# Fitting a minibinder to a Vibrio helix-turn-helix regulator

How can a small protein grip a surface that is partly oily, partly polar and partly charged? This site on a helix-turn-helix transcriptional regulator from Vibrio mixes leucines and aromatic rings with serines and lysines. A binder must cover the nonpolar atoms while replacing the hydrogen bonds that buried polar groups once made with water.

Target sequence: LLFREKLNERKMLSCVVFEKKVYDVVKNDITKKWSLEDVCKLTYTSESTLKRKLKDTGSSLSKIILNVRINHAANLLKKTRLSVEEVSSQSGFSSSSYFCKKFRERYGLSPMQFRRKFTR

Starting minibinder, 67 residues: MSKDERELLEAEREIQRVAEEYKKKGGKAKDLEKELKEIAKEKLGSRRAQYMEDPIEELVLELEEAQ

The two are predicted to dock like this:
């Protein structure tokens, strides 16, 4: 029982570390149209292993890409005077409308509301 | 809501519905991508269909990950 608990803890830590590795890979080229194959090459994993490790932490490549892009957008909103359209484009979104929707889902605020709250 | 905004919302809703059907039937991601792009063109015309690129990319990757 104790051995099983320690093994499960190590598996979870490995998956969390792996998720961060995938996040960092995507962050190095935020606007790239990432595929499973691209990330697998850079992480030295098969597609099945990548999917399983991310699923084990409740994530996915799709979710990680969105998180990287939305986090980047939040930083641009705080650090720059770029328009919402420019922030959207520079964060890898093809549509400002889609960007605003996903941003509000993540932060509970529109990009403009977020900027006003975090820039004084 | 403008006519353009309503059409975009309707197109997004339709591609989501079709992607869900693909997940249920075990359809292939490449076939889904082709069909979603066709739906976007049909509903929005070639120029505005590009507004569906983000949701299409997301839905196709989600299907790949579900398989």
């Amino acid at each position: 029982l104790l051995f099983r608990e320690k093994l499960n803890e190590r598996k979870m830590l490995s998956c969390v570390v792996f998720e961060k590795k995938v996040y960092d890979v995507v962050k190095n080229d935020i606007t790239k149209k990432w595929s499973l194959e691209d990330v697998c090459k850079l992480t030295y994993t098969s597609e099945s292993t990548l999917k399983r490790k991310l699923k084990d932490t409740g994530s996915s490549l799709s979710k990680i890409i969105l998180n990287v892009r939305i986090n980047h957008a939040a930083n641009l909103l705080k650090k720059t005077r770029l328009s919402v359209e420019e922030v959207s484009s520079q964060s890898g979104f093809s549509s400002s409308s889609y960007f605003c929707k996903k941003f509000r889902e993540r932060y509970g605020l529109s990009p403009m509301q977020f900027r006003r709250k975090f820039t004084r | 809501m403008s006519k353009d905004e309503r059409e975009l919302l309707e197109a997004e809703r339709e591609i989501q519905r079709v992607a869900e059907e693909y997940k249920k039937k075990g359809g292939k991601a490449k076939d889904l991508e082709k069909e979603l792009k066709e739906i976007a063109k049909e509903k929005l015309g070639s120029r505005r269909a590009q507004y569906m690129e983000d949701p299409i990319e997301e839905l196709v990757l989600e299907l790949e990950e579900a398989q």

The binder meets the target mainly through its third helix. All structures and binding effects here are inferred by computation, not observed in experiments. Each variant is made from the best design so far, the incumbent, and compared with it.

## The middle of helix 3

Problem: Does E62->D, in helix 3, leave predicted binding better or worse than the incumbent's?

Solution: Neither; it looks about equal, and the incumbent stays. Binder E62 only grazes target S62, whereas the shorter aspartate hydrogen-bonds to it. Binder L61 also gains contact with target S35. However, binder E58 loses its salt bridge to target K102, and binder E65 its bond to the target S62 backbone, so gains and losses may cancel.

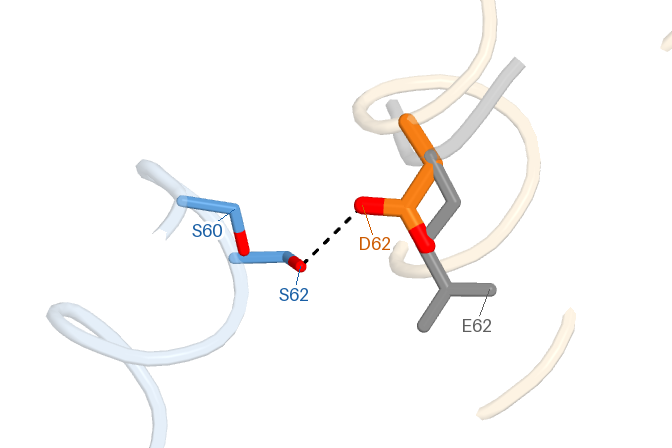
E62->D beside target S60 and S62, with the old side chain gray, the new one orange and target residues blue. Each close-up shows one of several predicted models, with close polar atoms joined by dashes; the text goes by what most predictions agree on, which may be fewer bonds.

Problem: What is your call on P55->T: keep, cut or indifferent?

Solution: Indifferent; predicted binding is flat, so the edit is not adopted. The binder's proline rests against target Y98, which threonine hardly reaches, and binder D54 loses a hydrogen bond to target S94. Neither contact appears essential.

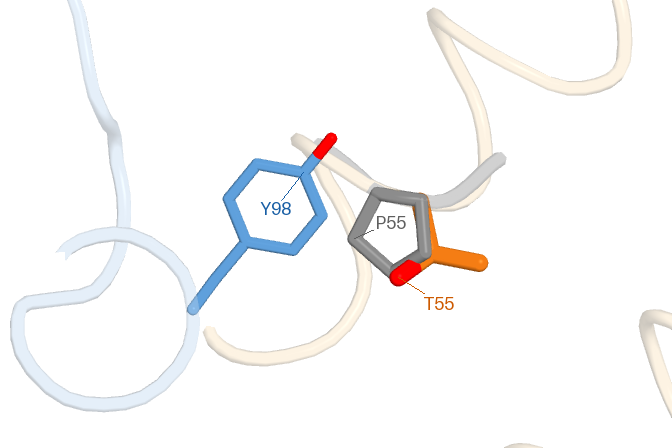
P55->T beside target Y98.

Problem: True or false: with Q50->Y, P55->L and E58->T together, is the binder predicted to bind less well than the incumbent?

Solution: False; predicted binding improves, and all three edits carry forward. Binder position 50 brushes target S94 before and after, while L55 has less contact with target Y98 than proline has. T58 retains the hydrogen bond to target Y98 but gives up the K102 salt bridge, and binder D54 loses a bond to target S94. These contacts do not explain the gain, and no single edit can take the credit.

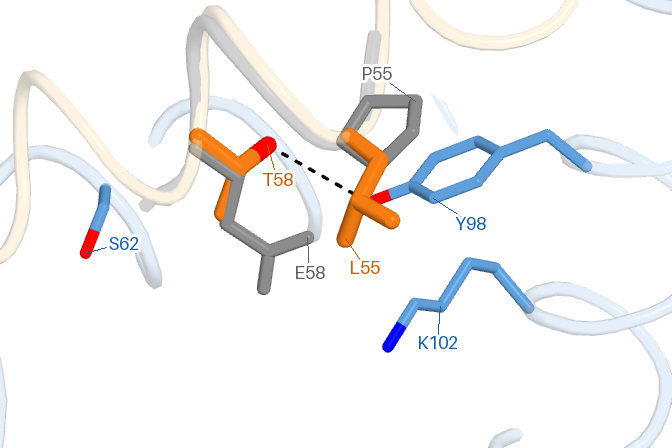
E58->T and P55->L with target S62, Y98 and K102.

## The target's leucines and loop backbone

Problem: Is modelled binding better or worse with L61->H?

Solution: Far worse, so leucine stays. Binder L61 nestles against target L36, L61 and S62, whereas the histidine variant cannot be placed reliably. A polar ring probably suits this largely oily patch poorly.

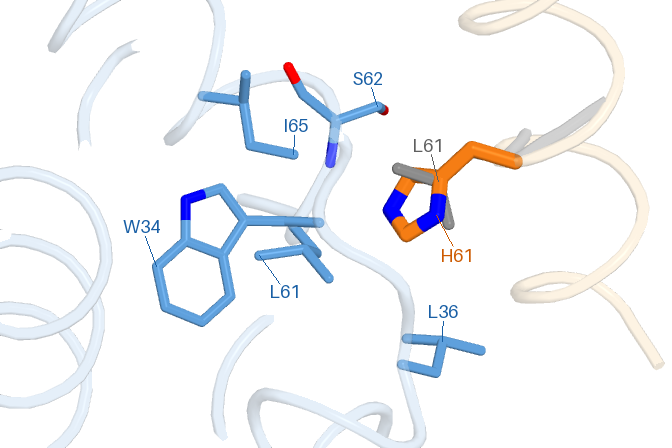
L61->H, laid onto the earlier design's pose, with target W34, L36, L61, S62 and I65.

Problem: Would you keep D54->I, cut it or be indifferent?

Solution: Cut; predicted binding falls sharply, and no dependable pose emerges. Binder D54 lies against target F93, S94 and Y98 and hydrogen-bonds to the backbone of S94 and S95. The aromatic neighbours might seem to invite isoleucine, but its side chain cannot accept hydrogen bonds, likely leaving that loop backbone unsatisfied.

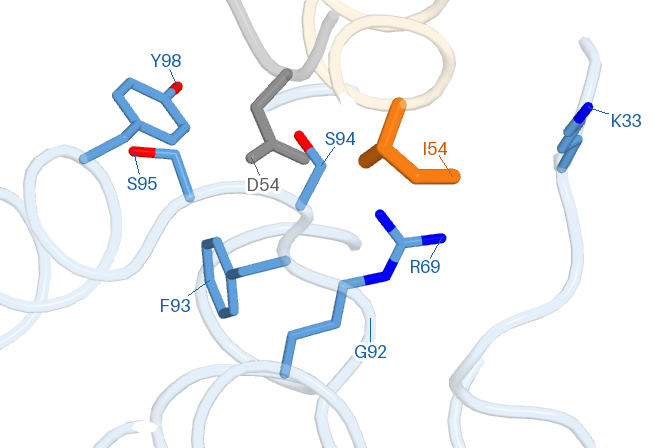
D54->I among target K33, R69, G92, F93, S94, S95 and Y98.

Problem: Is it true or false that E65->N weakens predicted binding?

Solution: True, by a wide margin, and it is dropped. Binder E65 lies along target L36 and L61, hydrogen-bonding to the backbone of L61 and S62 and to the S62 side chain. With asparagine, the pose becomes uncertain. Being shorter and neutral, it probably cannot reproduce that network.

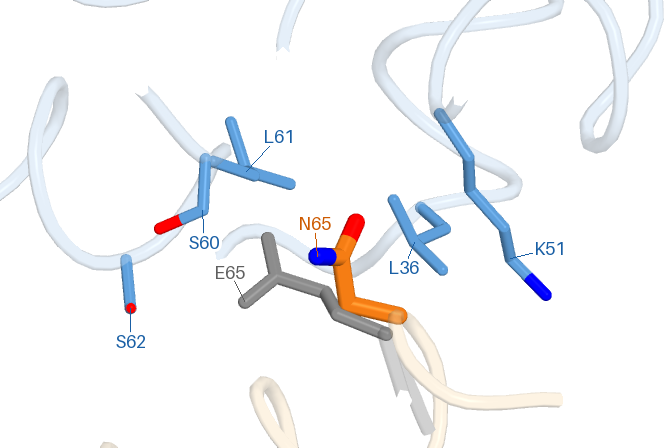
E65->N with target L36, K51, S60, L61 and S62.

Problem: Do E53->T, E65->R and Q67->E together leave predicted binding better or worse?

Solution: Far worse, and none is kept. In the incumbent, binder E53 hydrogen-bonds to target S94, E65 holds its backbone network, and the terminal Q67 skims target K51. The variant has no trustworthy pose. Replacing the hydrogen-bond acceptor at 65 with a positive donor is a plausible cause, though the edits cannot be separated.

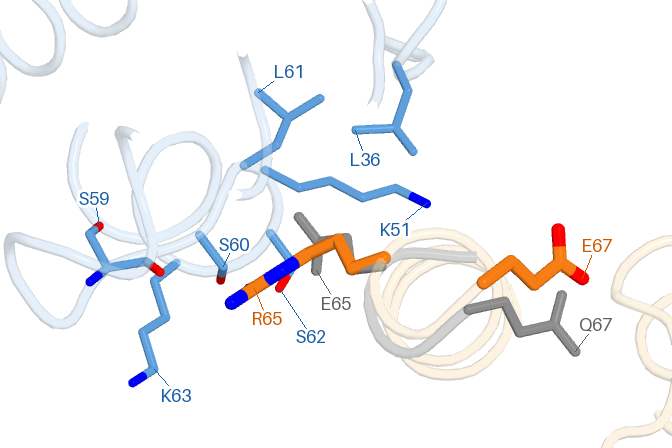
E65->R and Q67->E, laid onto the earlier design's pose, with target L36, K51 and S59 through K63.

## Around the target's S94 loop, Y98 and lysines

Problem: What is your call on M52->A, early in helix 3: keep, cut or indifferent?

Solution: Keep; predicted binding improves, making this the incumbent. Neither side chain has lasting contact with the target, and binder E12 even loses its salt bridge to target K101. Alanine favors helices and might steady this one, but the contacts offer no explanation.

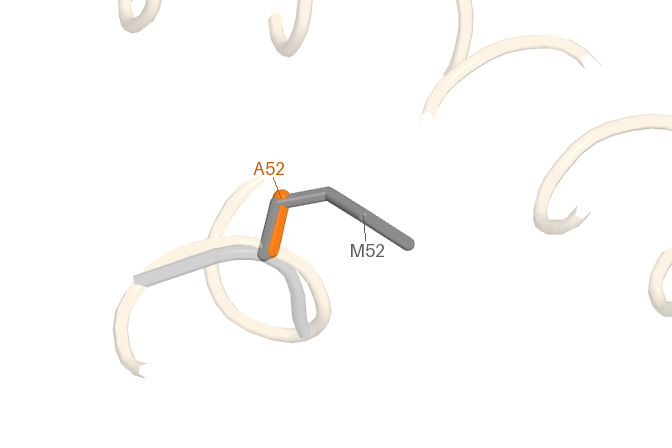
M52->A, with no target residue close enough to be drawn.

Problem: True or false: does D54->W fall short of the incumbent in modelled binding?

Solution: True, far short, so aspartate remains. Tryptophan presses against target R69, F93 and Y98 and bonds through its own backbone to S94, but aspartate's bonds to the target's S94 and S95 backbone are gone. Binder E12 gains a bond to target S95, and Y51 and E53 gain backbone bonds to target S94, although E53 loses its original one. As with isoleucine, a nonpolar replacement seems unable to stand in for the carboxylate.

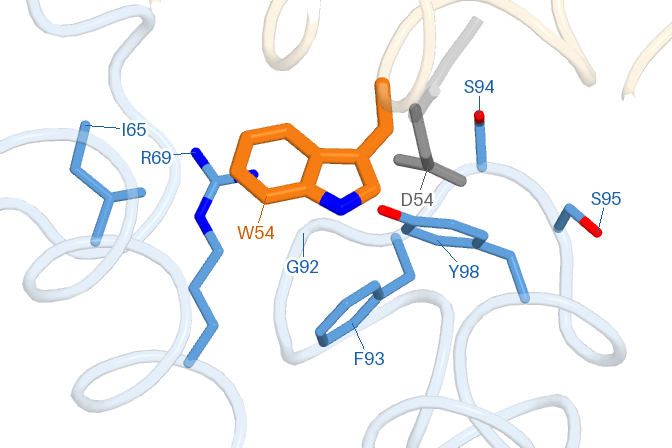
D54->W among target I65, R69, G92 through S95, and Y98.

Problem: Is the binder expected to bind better or worse with E57->L?

Solution: Much worse, and the edit is discarded. Both side chains lie against target K33, and binder L55 gains contact with target Y98. The likely loss is the negative charge beside the lysine, which can help even without a direct salt bridge.

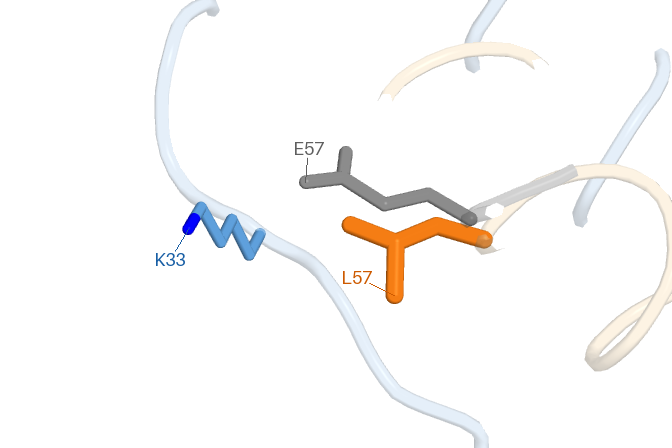
E57->L beside target K33.

Problem: Does E53->V deserve a keep, a cut or a shrug?

Solution: Keep; modelled binding improves, and valine joins the incumbent. Binder position 53 trades a hydrogen bond to target S94 for packing against it. An exposed hydrogen bond competes with water, so a compact nonpolar contact may be worth more.

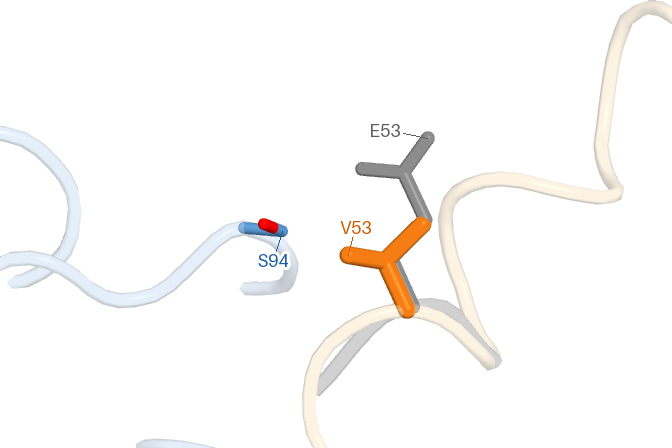
E53->V beside target S94.

Problem: True or false: does E57->D reduce predicted binding?

Solution: False; it is about as good, and the incumbent stays. Aspartate keeps the contact with target K33 and adds a salt bridge. Together with the leucine variant, this suggests that charge matters more than exact length.

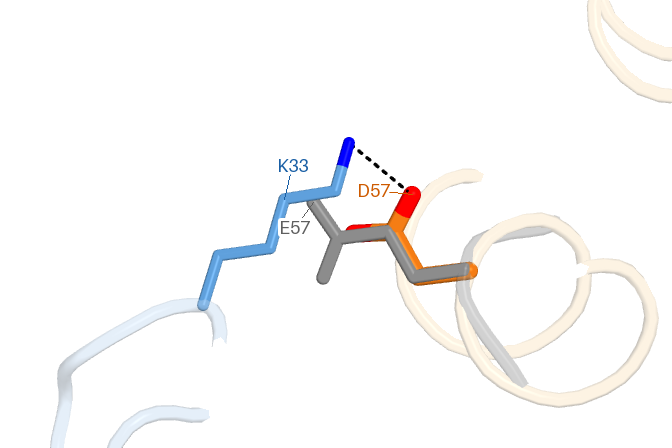
E57->D beside target K33.

Problem: Does E12->M, in helix 1, leave predicted binding better or worse?

Solution: Far worse, with no reliable pose, so glutamate stays. Binder E12 by now only grazes target K101, too little to explain the drop. Longer-range attraction or an effect on the binder's fold is possible.

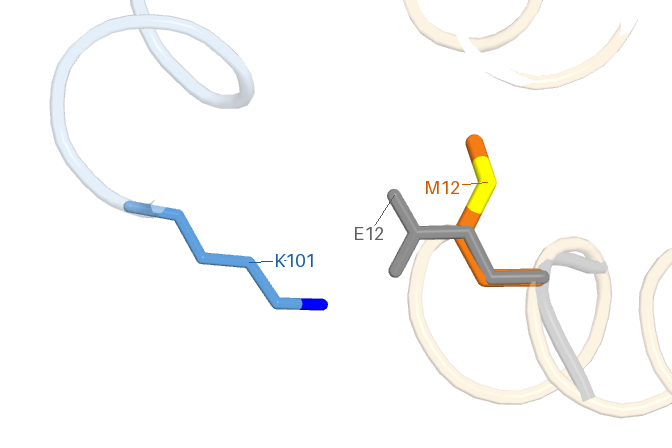
E12->M, laid onto the earlier design's pose, with target K101.

Problem: Should L55->W be kept, cut or treated as indifferent?

Solution: Cut; predicted binding worsens greatly. Tryptophan packs against target Y98, which leucine scarcely meets, and binder Y50 settles against target S94. The added contact does not account for the loss; perhaps the bulky ring strains the fit nearby.

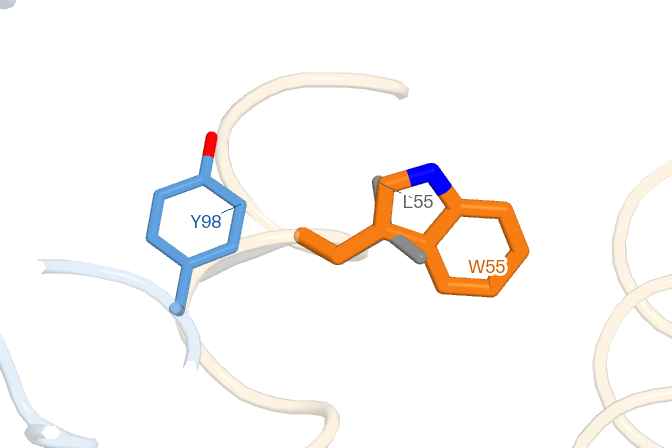
L55->W beside target Y98.

Problem: True or false: is L55->F expected to bind less well than the incumbent?

Solution: True, much less well, and leucine remains. Phenylalanine also turns a glancing contact with target Y98 into packing. Since the smaller proline, threonine and leucine are accommodated, aromatic bulk is the likely trouble.

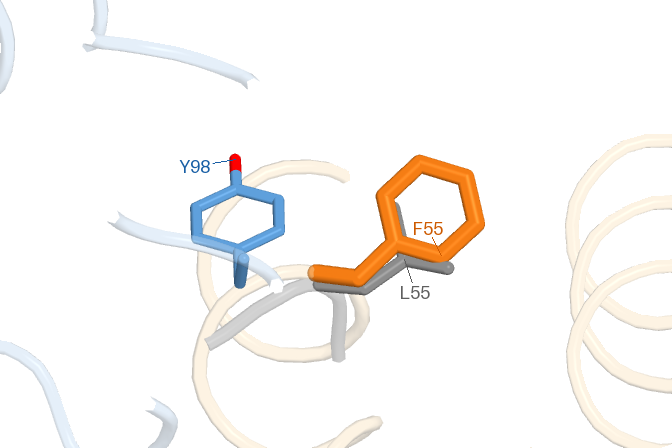
L55->F beside target Y98.

Problem: Is computed binding better or worse with E57->K?

Solution: Far worse, so it is set aside. The new lysine hardly contacts target K33, consistent with repulsion between like charges. Binder D54 forms a salt bridge with that lysine but loses target F93 and the S95 backbone, while binder V53 leaves target S94. New contacts from binder E12 to target S95 and binder L55 to target Y98 apparently cannot compensate.

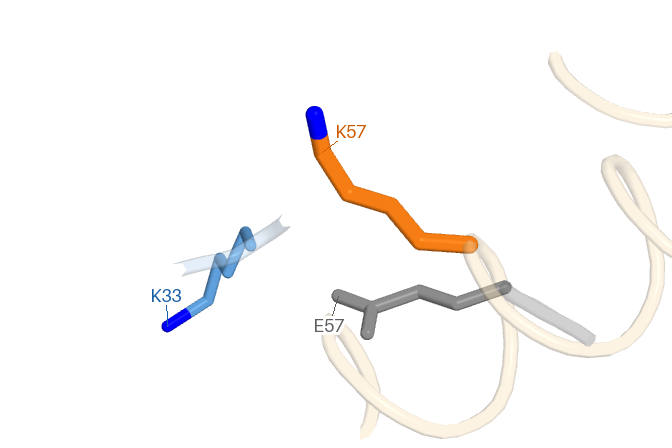
E57->K beside target K33.

## The two ends of helix 3

Problem: What is your call on E65->T: keep, cut or indifferent?

Solution: Cut; predicted binding drops steeply. The pose shifts, and threonine retains only the contact with target L36, losing glutamate's hydrogen bonds to target L61 and S62. Like asparagine, it probably lacks the necessary reach and charge.

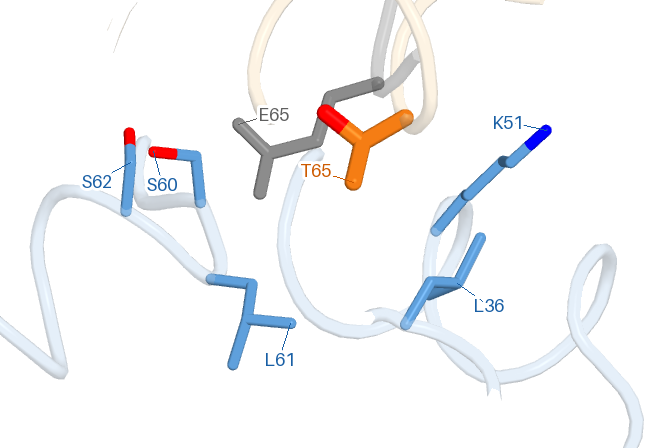
E65->T with target L36, K51, S60, L61 and S62.

Problem: True or false: does the binder edit Y51->E weaken predicted binding?

Solution: False; it improves, and the variant becomes the incumbent. Both side chains merely brush target S95, so direct contacts do not explain this. An acid near the start of a helix can stabilize it, and might also complement this lysine-rich target.

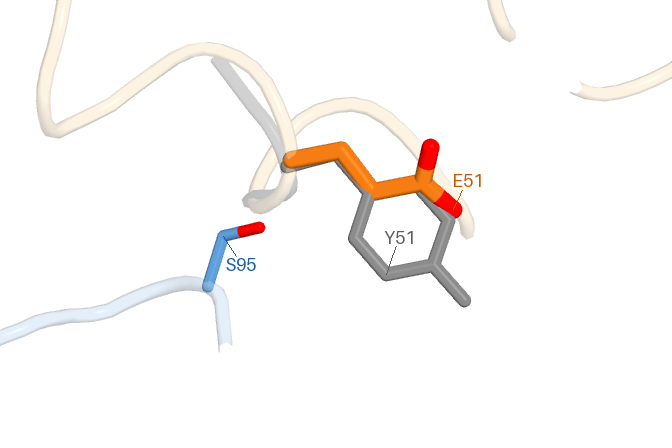
Y51->E beside target S95.

Problem: Does E64->D leave predicted binding better or worse?

Solution: Neither; it looks about equal, and glutamate stays. Binder position 64 hydrogen-bonds to target K51 through its backbone in both designs, which probably explains why shortening the side chain matters little.

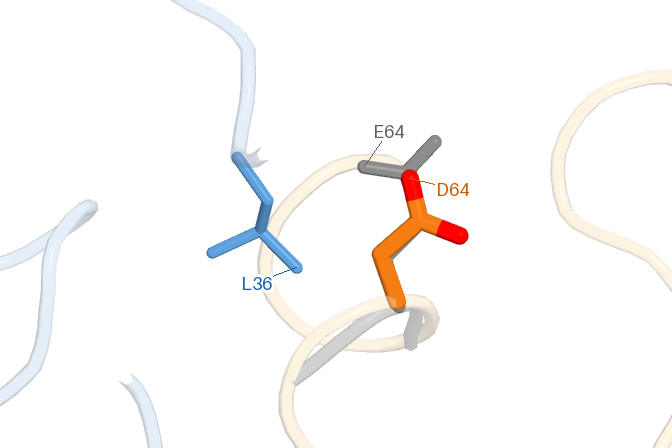
E64->D with target L36.

## The whole interface

The best design carries Q50->Y, Y51->E, M52->A, E53->V, P55->L and E58->T. It has a confidently modelled interface and is predicted to bind far better than the start.

Final sequence: MSKDERELLEAEREIQRVAEEYKKKGGKAKDLEKELKEIAKEKLGSRRAYEAVDLIETLVLELEEAQ

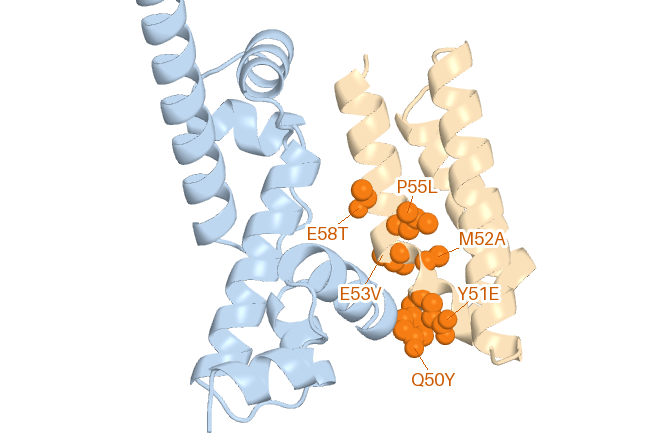
The final complex, with the target pale blue, the binder pale orange and side chains that differ from the start as orange spheres.

The predictions favor two binder carboxylates that meet the target's backbone: D54 at target S94 and S95, and E65 at target L61 and S62. Between them, binder L61 supplies an aliphatic side chain for the target's L36 and L61 patch. Position 57 favors either acid beside target K33, which also pairs with binder E33. Binder position 64 bonds to target K51 through its backbone and accepts either acid.

At the edges, the predictions favor valine at binder position 53, alanine at 52 and glutamate at 51 and 12, although contacts leave the last three unexplained. They disfavor nonpolar replacements at 54, shorter neutral side chains at 65, histidine at 61, aromatic rings at 55, and loss or reversal of the charge at 57.